The target is a peptidoglycan binding-like domain-containing protein, and the binder is a nanobody, with residues numbered sequentially along each chain.

Target sequence: MDIQEDTLAPIVIDLGTARKGQLDESWLRMFGGWIKILLKSMFGDVDIPVKVRGTPSEIRSFAGALNGEKNYMQALQQYGLNDKKTYANKYTLNKSIEKFEKTTGLKWPFK

Starting nanobody sequence: QVQLQESGGGLVQPGGSLRLSCAASGTTLGINHMGWYRQAPGKERELVASIFPDGTTFYAESVEGRFTISRDNVKNTLYLQMNSLKPEDTAMYYCRDLESGSWGQGTQVTVSS

A model of the two together, with the target as the first chain:
């Protein structure tokens, strides 16, 4: 008897789309939508497995941006908007986003 | 609370067409990322098509050009038009609200040779 919820196929996100000459505006909007969902999954709201493809540096920069979003959100929850630790986490997030965009040629949906 | 109910499945010949519907309550489909998944026996449940709040669509490579996702915001209903059906499209098809993670109960599509 099959256990169907345990066999959910991952959504594939290819970070090399710009490098492969396949980037367009529709892909960027789709990418932005999937980033929203992935962030919700990181907080346990939605179970959507995701597989990320790219060069090691592309993948590391993507993970950096995602971790930056998580850390900033946690700082907002813990310290509030008007706090040095929250400002520091926002600065770090912005640097992670810059590295991601430079490494991949993609546009991060939140700034 | 989100409730999703699929309909429109059935038995169809190869090359045929079906239109699946997903009626929603407790959520507004027009502002949510919505998707259709399918699962054949012994296989992983996979995303077939999705539609984002801005109307952008995504399709799995295996169905590109044959399936069309759409929605009717007045009826709060999501659709999947399936054309040029193949035996490998045989599966239970599920509607999902990707914002809440909620699933419908599924509707069976069988394409017999």
């Amino acid at each position: 008897m099959d256990i169907q919820e345990d066999t959910l196929a991952p959504i594939v996100i290819d970070l090399g789309t710009a490098r492969k000459g396949q980037l367009d505006e529709s892909w960027l909007r789709m990418f932005g939508g999937w980033i929203k969902i992935l962030l919700k999954s990181m907080f346990g709201d939605v179970d959507i497995p995701v597989k990320v493809r790219g060069t090691p540096s592309e993948i590391r920069s993507f993970a950096g941006a995602l971790n930056g979003e998580k850390n900033y959100m946690q700082a907002l929850q813990q310290y509030g908007l008007n706090d040095k630790k929250t400002y520091a986490n926002k600065y770090t997030l912005n640097k992670s986003i810059e590295k991601f965009e430079k490494t991949t040629g993609l546009k991060w949906p939140f700034k | 609370q989100v409730q999703l109910q699929e309909s429109g499945g059935g038995l169809v010949q190869p090359g045929g067409s079906l239109r699946l519907s997903c009626a929603a309550s407790g959520t507004t489909l027009g502002i949510n990322h919505m998707g259709w998944y399918r699962q054949a026996p012994g296989k992983e449940r996979e995303l077939v098509a999705s539609i984002f709040p801005d109307g952008t669509t995504f399709y799995a490579e295996s169905v590109e050009g044959r399936f069309t996702i759409s929605r009717d915001n007045v009826k709060n209903t999501l659709y999947l038009q399936m054309n040029s059906l193949k035996p490998e499209d045989t599966a239970m098809y599920y509607c999902r609200d990707l914002e809440s993670g909620s699933w419908g109960q599924g509707t069976q599509v069988t394409v017999s040779s």

Every structure and binding effect described here was computed, and none was measured in a laboratory.

The first variant joined two edits, L29V in CDR1 and T57L in CDR2. It was favored by the calculation over the starting design and became the working design. Neither position held a steady contact with the target, before or after. The one modelled gain was elsewhere, where the binder's Leu98 in CDR3 came to rest against the target's Trp34. The contacts do not show how either edit would have caused that.

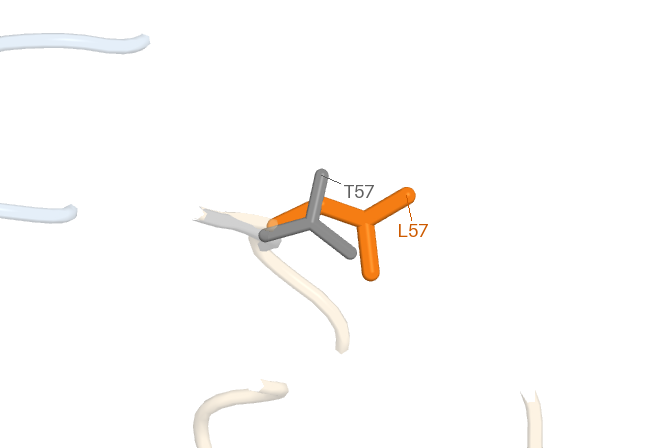
Close-up of T57L, with the old side chain in gray and the new one in orange; target residues would be blue, but none is close enough to be drawn. Here and below, any dashes link polar atoms that lie close in one sampled model; a bond that most other predictions lack is treated as absent in the text.

Next came T56G and F58L, both in CDR2. This variant was predicted to bind far more weakly, so the working design stayed as it was. Thr56 had hydrogen-bonded to the target's Arg29, and Gly56 held nothing steadily. Leu58 kept Phe58's contact with the target's Met30 and added Gly33 and Trp34. Away from the edits, binder His33 lost Ile37, Leu98 lost Trp34, and Arg96 lost its hydrogen bond to the backbone of the target's Asp47. These wider losses probably outweighed what Leu58 gained, though the two edits cannot be judged separately.

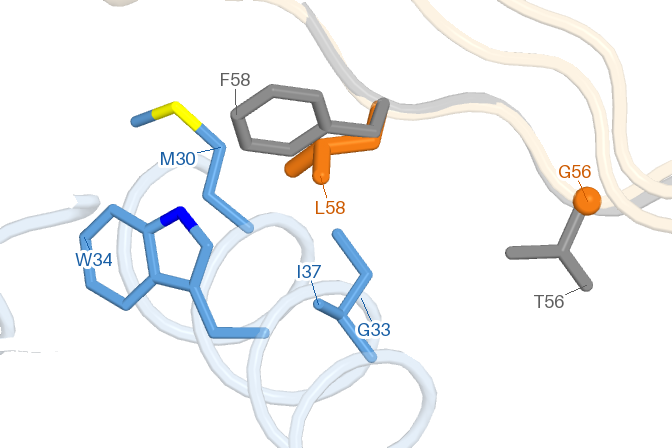
Close-up of T56G and F58L, with the old binder laid onto the new pose, near the target's Met30, Gly33, Trp34 and Ile37.

Another variant paired F58Y in CDR2 with L98W in CDR3. It greatly underperformed the working design in silico and was set aside. Phe58 had rested against the target's Met30, and Leu98 against Trp34 and Ile48. The model found no reliable placement for the changed binder, so the new contacts cannot be read. One possible reason is that tryptophan is too bulky for the space leucine had filled.

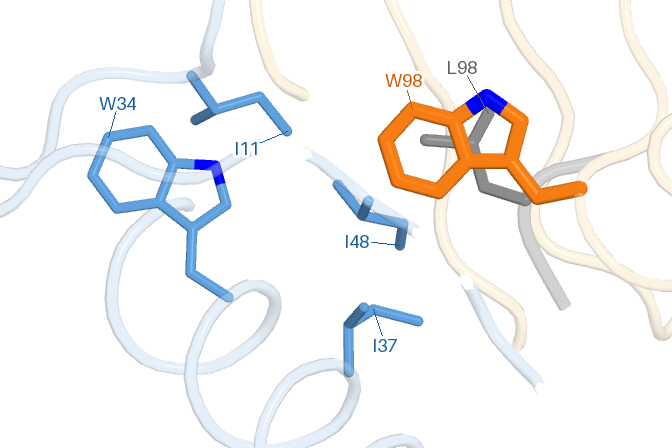
Close-up of L98W near the target's Ile11, Trp34, Ile37 and Ile48.

R96H and L98N then changed two CDR3 positions at once. Computed binding went down sharply, and the edits were not kept. Arg96's side chain had hydrogen-bonded to the backbone of the target's Asp47, while Leu98 had sat against Trp34 and Ile48. No trustworthy pose emerged to show what replaced those contacts. Asparagine is polar, which likely suits the nonpolar side chains around position 98 less well than leucine.

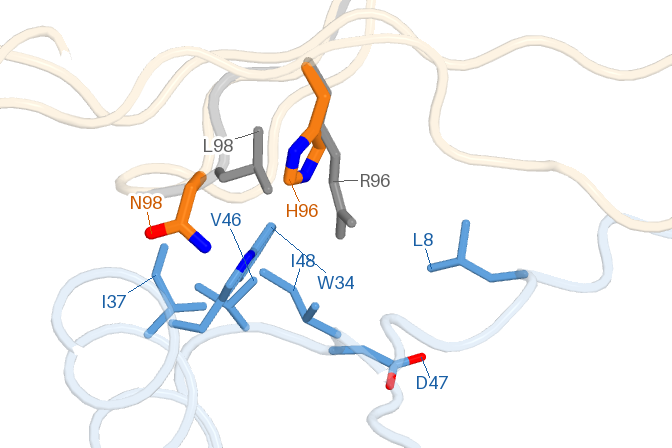
Close-up of R96H and L98N, with the variant laid onto the earlier design's pose, near the target's Leu8, Trp34, Ile37, Val46, Asp47 and Ile48.

Three phenylalanines came in together with H33F and M34F in CDR1 and L98F in CDR3. The calculation disfavored this variant, and the working design was unchanged. Phe33 kept His33's contacts with the target's Trp34 and Ile37, and position 34 had no steady target contact either way. Phe98 still met Ile48 but no longer Trp34. That lost contact may have contributed, but the three edits cannot be separated.

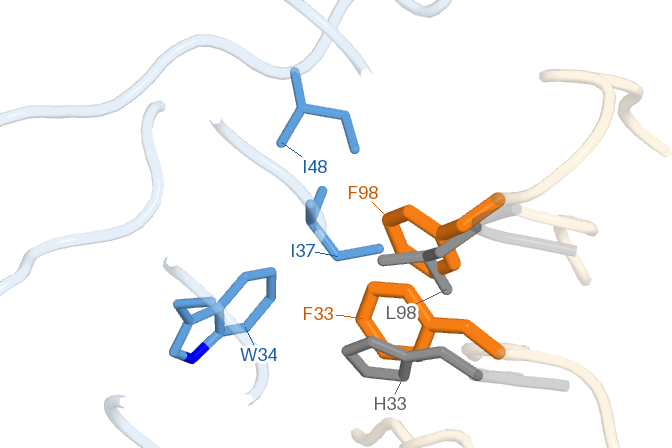
Close-up of H33F and L98F near the target's Trp34, Ile37 and Ile48.

The following variant carried F52T and T56G, both in CDR2. It was predicted to bind far better than the working design and replaced it. Phe52 had touched the target's Met30, Gly33 and Trp34, and Thr52 kept only Met30. Gly56 gave up Thr56's hydrogen bond to Arg29, leaving light contact with Ser26, Arg29 and Met30. In exchange, binder Asp54 now lay against Arg29 and hydrogen-bonded to it through its own backbone. Asp54's negative charge beside a positive arginine may help explain the gain. T56G had also appeared in the failed pairing with F58L, so its effect seems to depend on its partners.

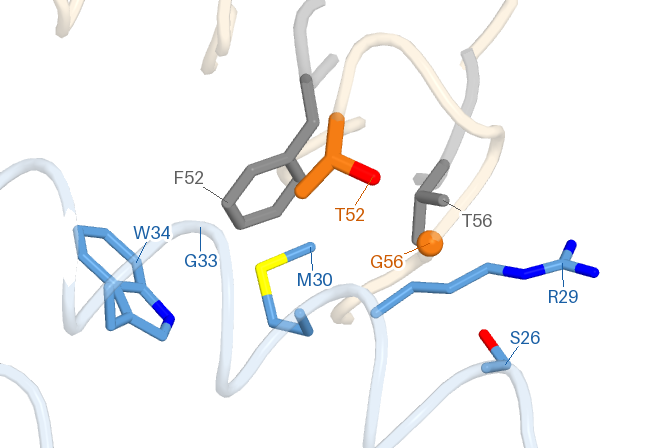
Close-up of F52T and T56G near the target's Ser26, Arg29, Met30, Gly33 and Trp34.

D54S, L57N and F58M altered three more CDR2 positions. This variant was predicted to bind much more weakly and was dropped. Ser54 still touched the target's Arg29 but lost the backbone hydrogen bond. Asn57 retained Leu57's backbone hydrogen bond to Ser26, and Met58 held Met30 while adding Trp34. Binder Glu99 also lost its contact with Lys36. Serine lacks aspartate's negative charge, a plausible disadvantage beside Arg29.

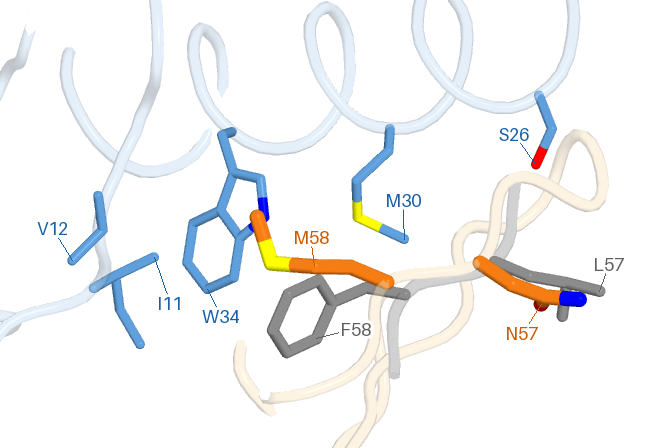
Close-up of L57N and F58M near the target's Ile11, Val12, Ser26, Met30 and Trp34.

S50R and G55D in CDR2 were then combined with S100D in CDR3. The result was heavily disfavored by the calculation, leaving the working design in place. All three original residues made only light contact: Ser50 with the target's Met30 and Trp34, Gly55 with Ser26 and Arg29, and Ser100 with Val46. The changed binder could not be placed with confidence. A long, charged arginine at position 50 may fit poorly where a small serine had sat near Met30 and Trp34.

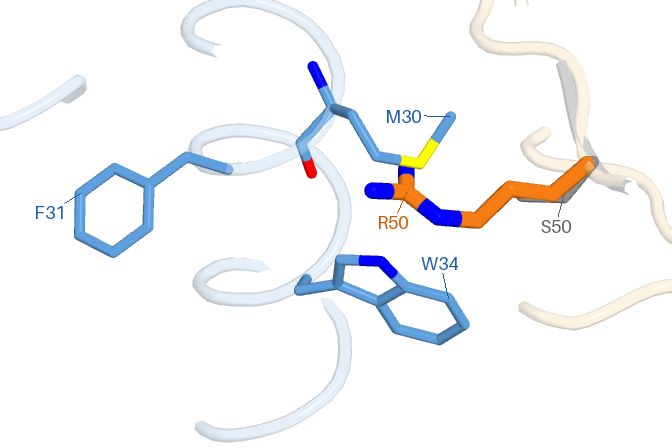
Close-up of S50R, with the variant laid onto the earlier design's pose, near the target's Met30, Phe31 and Trp34.

D54S and F58M returned, this time with L57T. Once more, computed binding went down by a large margin, and nothing was carried forward. Ser54 again touched the target's Arg29 without the backbone hydrogen bond, and Met58 stayed against Met30. Thr57 lost the backbone hydrogen bond to Ser26 that Asn57 had kept. Since both versions fared badly, the shared edits, D54S and F58M, are the likelier source of trouble, though neither was tested alone.

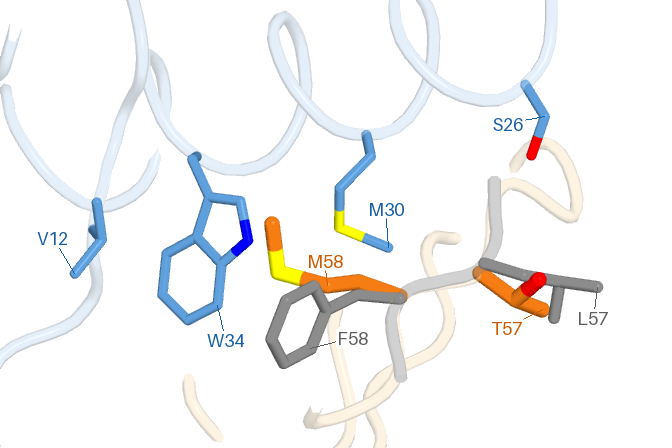
Close-up of L57T and F58M near the target's Val12, Ser26, Met30 and Trp34.

F58L was tried again, now alongside L98S in CDR3. The variant was predicted to bind far worse, and the working design stood. Phe58 had been resting against the target's Met30, and Leu98 against Trp34 and Ile37. The new arrangement was too uncertain to read. Serine is small and polar, so it probably could not replace leucine's nonpolar contact.

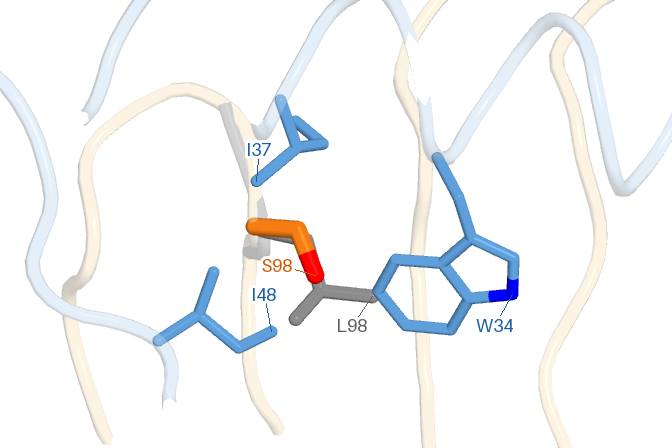
Close-up of L98S, with the variant laid onto the earlier design's pose, near the target's Trp34, Ile37 and Ile48.

I31D in CDR1 was joined by L98F and S100N in CDR3. This combination outperformed the working design in silico and took its place. Phe98 kept the target's Trp34 and Ile37 and added Ile48, while binder Ser50 gained contact with Met30. Position 31 had no steady target contact before or after, and position 100 only brushed Val46 in both versions. Phenylalanine's larger nonpolar surface is a reasonable explanation for the added contact at 98, but the edits arrived together, and L98F had lost in other company.

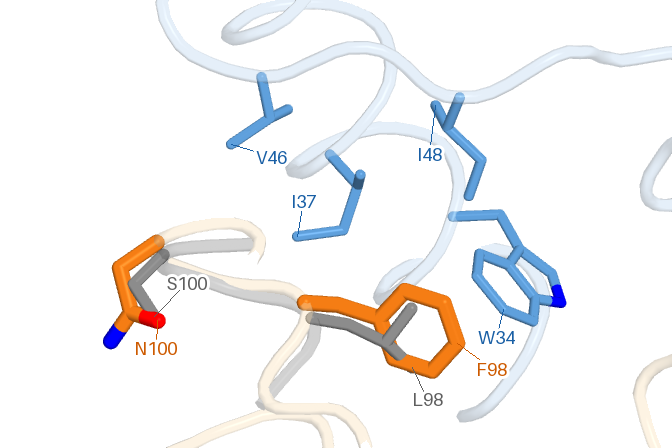
Close-up of L98F and S100N near the target's Trp34, Ile37, Val46 and Ile48.

R96D, F98L and N100R came next, all in CDR3. The trio was predicted to bind more weakly and was not adopted. Leu98 kept all three of Phe98's target contacts, and Arg100 still only grazed Val46. Asp96, however, lost Arg96's hydrogen bond to the backbone of the target's Asp47. Binder Glu99 lost both its salt bridge and its backbone hydrogen bond to Lys40, while binder Arg45 gained a salt bridge with Asp6. Placing a negative aspartate near the target's negative Asp47 may have been unfavorable.

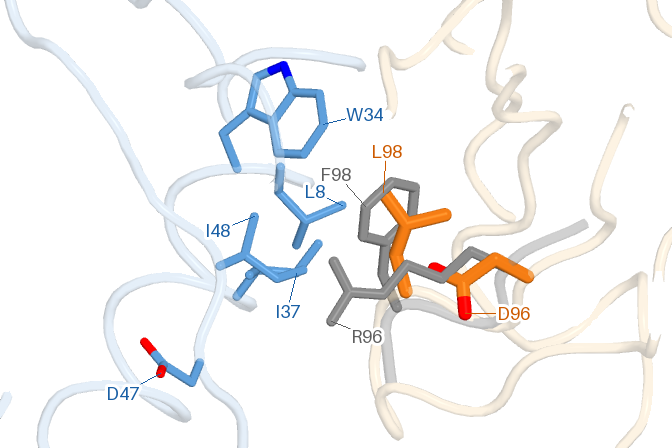
Close-up of R96D and F98L near the target's Leu8, Trp34, Ile37, Asp47 and Ile48.

T52L and G56L put two leucines into CDR2. The variant fell far short of the working design in the calculation and was discarded. Leu52 kept Thr52's contact with the target's Met30, and Leu56 sat more firmly against Ser26, Arg29 and Met30. Yet Asp54 lost its backbone hydrogen bond to Arg29, His33 lost Gly33, and Ser50 lost Met30. The bulkier leucines may have disturbed these neighbors.

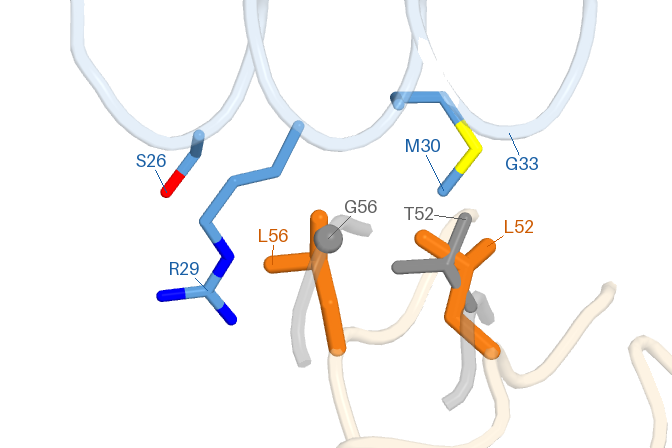
Close-up of T52L and G56L near the target's Ser26, Arg29, Met30 and Gly33.

H33V in CDR1 was then combined with I51L and T52L in CDR2. Computed binding dropped steeply, so the working design remained. Val33 met the target's Ile37 instead of Gly33 and Trp34. Leu51 lost Ile51's slight touch on Met30, and Leu52 moved from Met30 to Gly33. Ser50 lost Met30, and Glu99 lost its backbone hydrogen bond to Lys40. Valine lacks histidine's aromatic ring, which may matter beside Trp34.

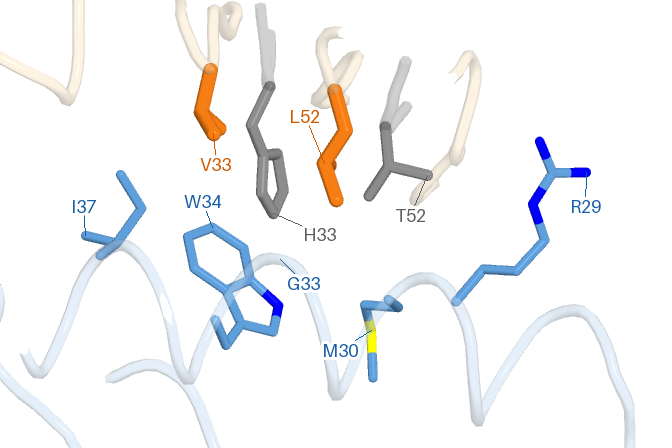
Close-up of H33V and T52L near the target's Arg29, Met30, Gly33, Trp34 and Ile37.

G56R in CDR2 was paired with E99D in CDR3. The pair was strongly disfavored by the calculation and went no further. Gly56 had lightly touched the target's Ser26, Arg29 and Met30, while Glu99 had formed salt bridges with Lys36 and Lys40 and a backbone hydrogen bond to Lys40. No dependable pose shows what became of them. Aspartate keeps glutamate's charge but is shorter, so it may not reach the lysines as well.

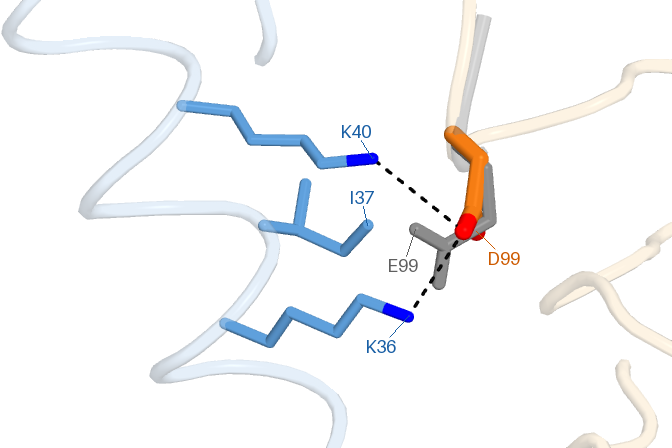
Close-up of E99D near the target's Lys36, Ile37 and Lys40.

The remaining variant brought together H33V, D54W and G56Y, across CDR1 and CDR2. It was predicted to bind far more weakly than the working design, which was kept. His33 had met the target's Gly33 and Trp34, Asp54 had held Arg29, and Gly56 had made only light contact. Their replacements could not be placed reliably. Losing Asp54's negative charge beside Arg29 is one likely cost.

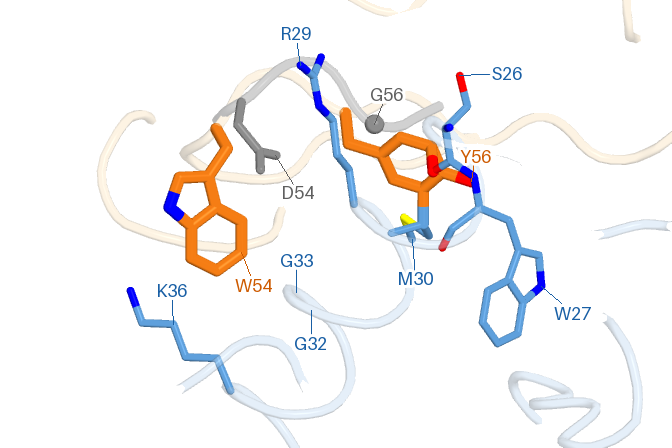
Close-up of D54W and G56Y near the target's Ser26, Trp27, Arg29, Met30, Gly32, Gly33 and Lys36.

The best design overall was therefore the one that took in I31D, L98F and S100N, on top of L29V, T57L, F52T and T56G. It was predicted to bind far better than the starting nanobody.

Final nanobody sequence: QVQLQESGGGLVQPGGSLRLSCAASGTTVGDNHMGWYRQAPGKERELVASITPDGGLFYAESVEGRFTISRDNVKNTLYLQMNSLKPEDTAMYYCRDFENGSWGQGTQVTVSS

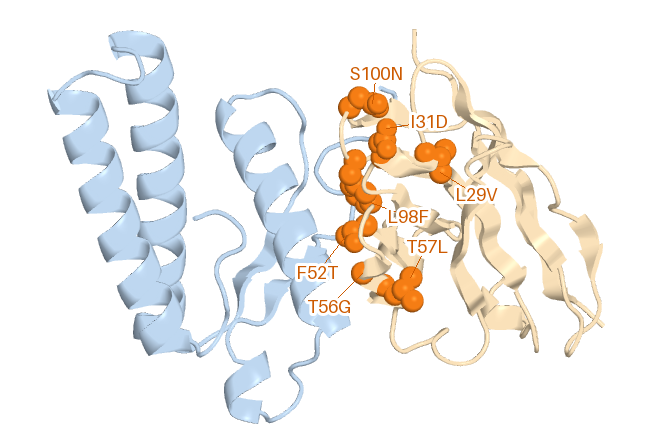
The whole final complex, with the target in pale blue, the binder in pale orange, and side chains that differ from the start as orange spheres.

For this target, the predictions favor a nonpolar side chain at binder position 98, facing the target's Trp34, Ile37 and Ile48. Phenylalanine and leucine both served there, while the variants with tryptophan, asparagine or serine did poorly. Phenylalanine at 58, against Met30, is also worth keeping: leucine, tyrosine and methionine all appeared only in losing combinations. The same holds for His33, which lost out whenever phenylalanine or valine replaced it.

Charge matters at the edges of the site. The predictions favor aspartate at 54 beside the target's Arg29, glutamate at 99 facing Lys36 and Lys40, and arginine at 96, whose side chain reaches the backbone of Asp47. Every variant that changed one of these lost ground, though always with other edits present.

In CDR2, the best results came with small residues: threonine at 52, glycine at 56 and serine at 50. Leucine at 52, and leucine, arginine or tyrosine at 56, came only with large predicted losses, as did arginine at 50. Glycine at 56 was no help beside F58L, so it is best seen as a partner to threonine at 52. Leucine at 57 belongs to the best design, but its own share of the benefit is unresolved.

What to avoid, then, is bulk in the tight part of CDR2, polar residues at 98, and the loss of charged partners for Arg29, Lys36 and Lys40. Added contact at an edited position is not enough if neighboring contacts give way. Because no edit was tested alone, these remain well-supported leanings of the calculation, not settled rules.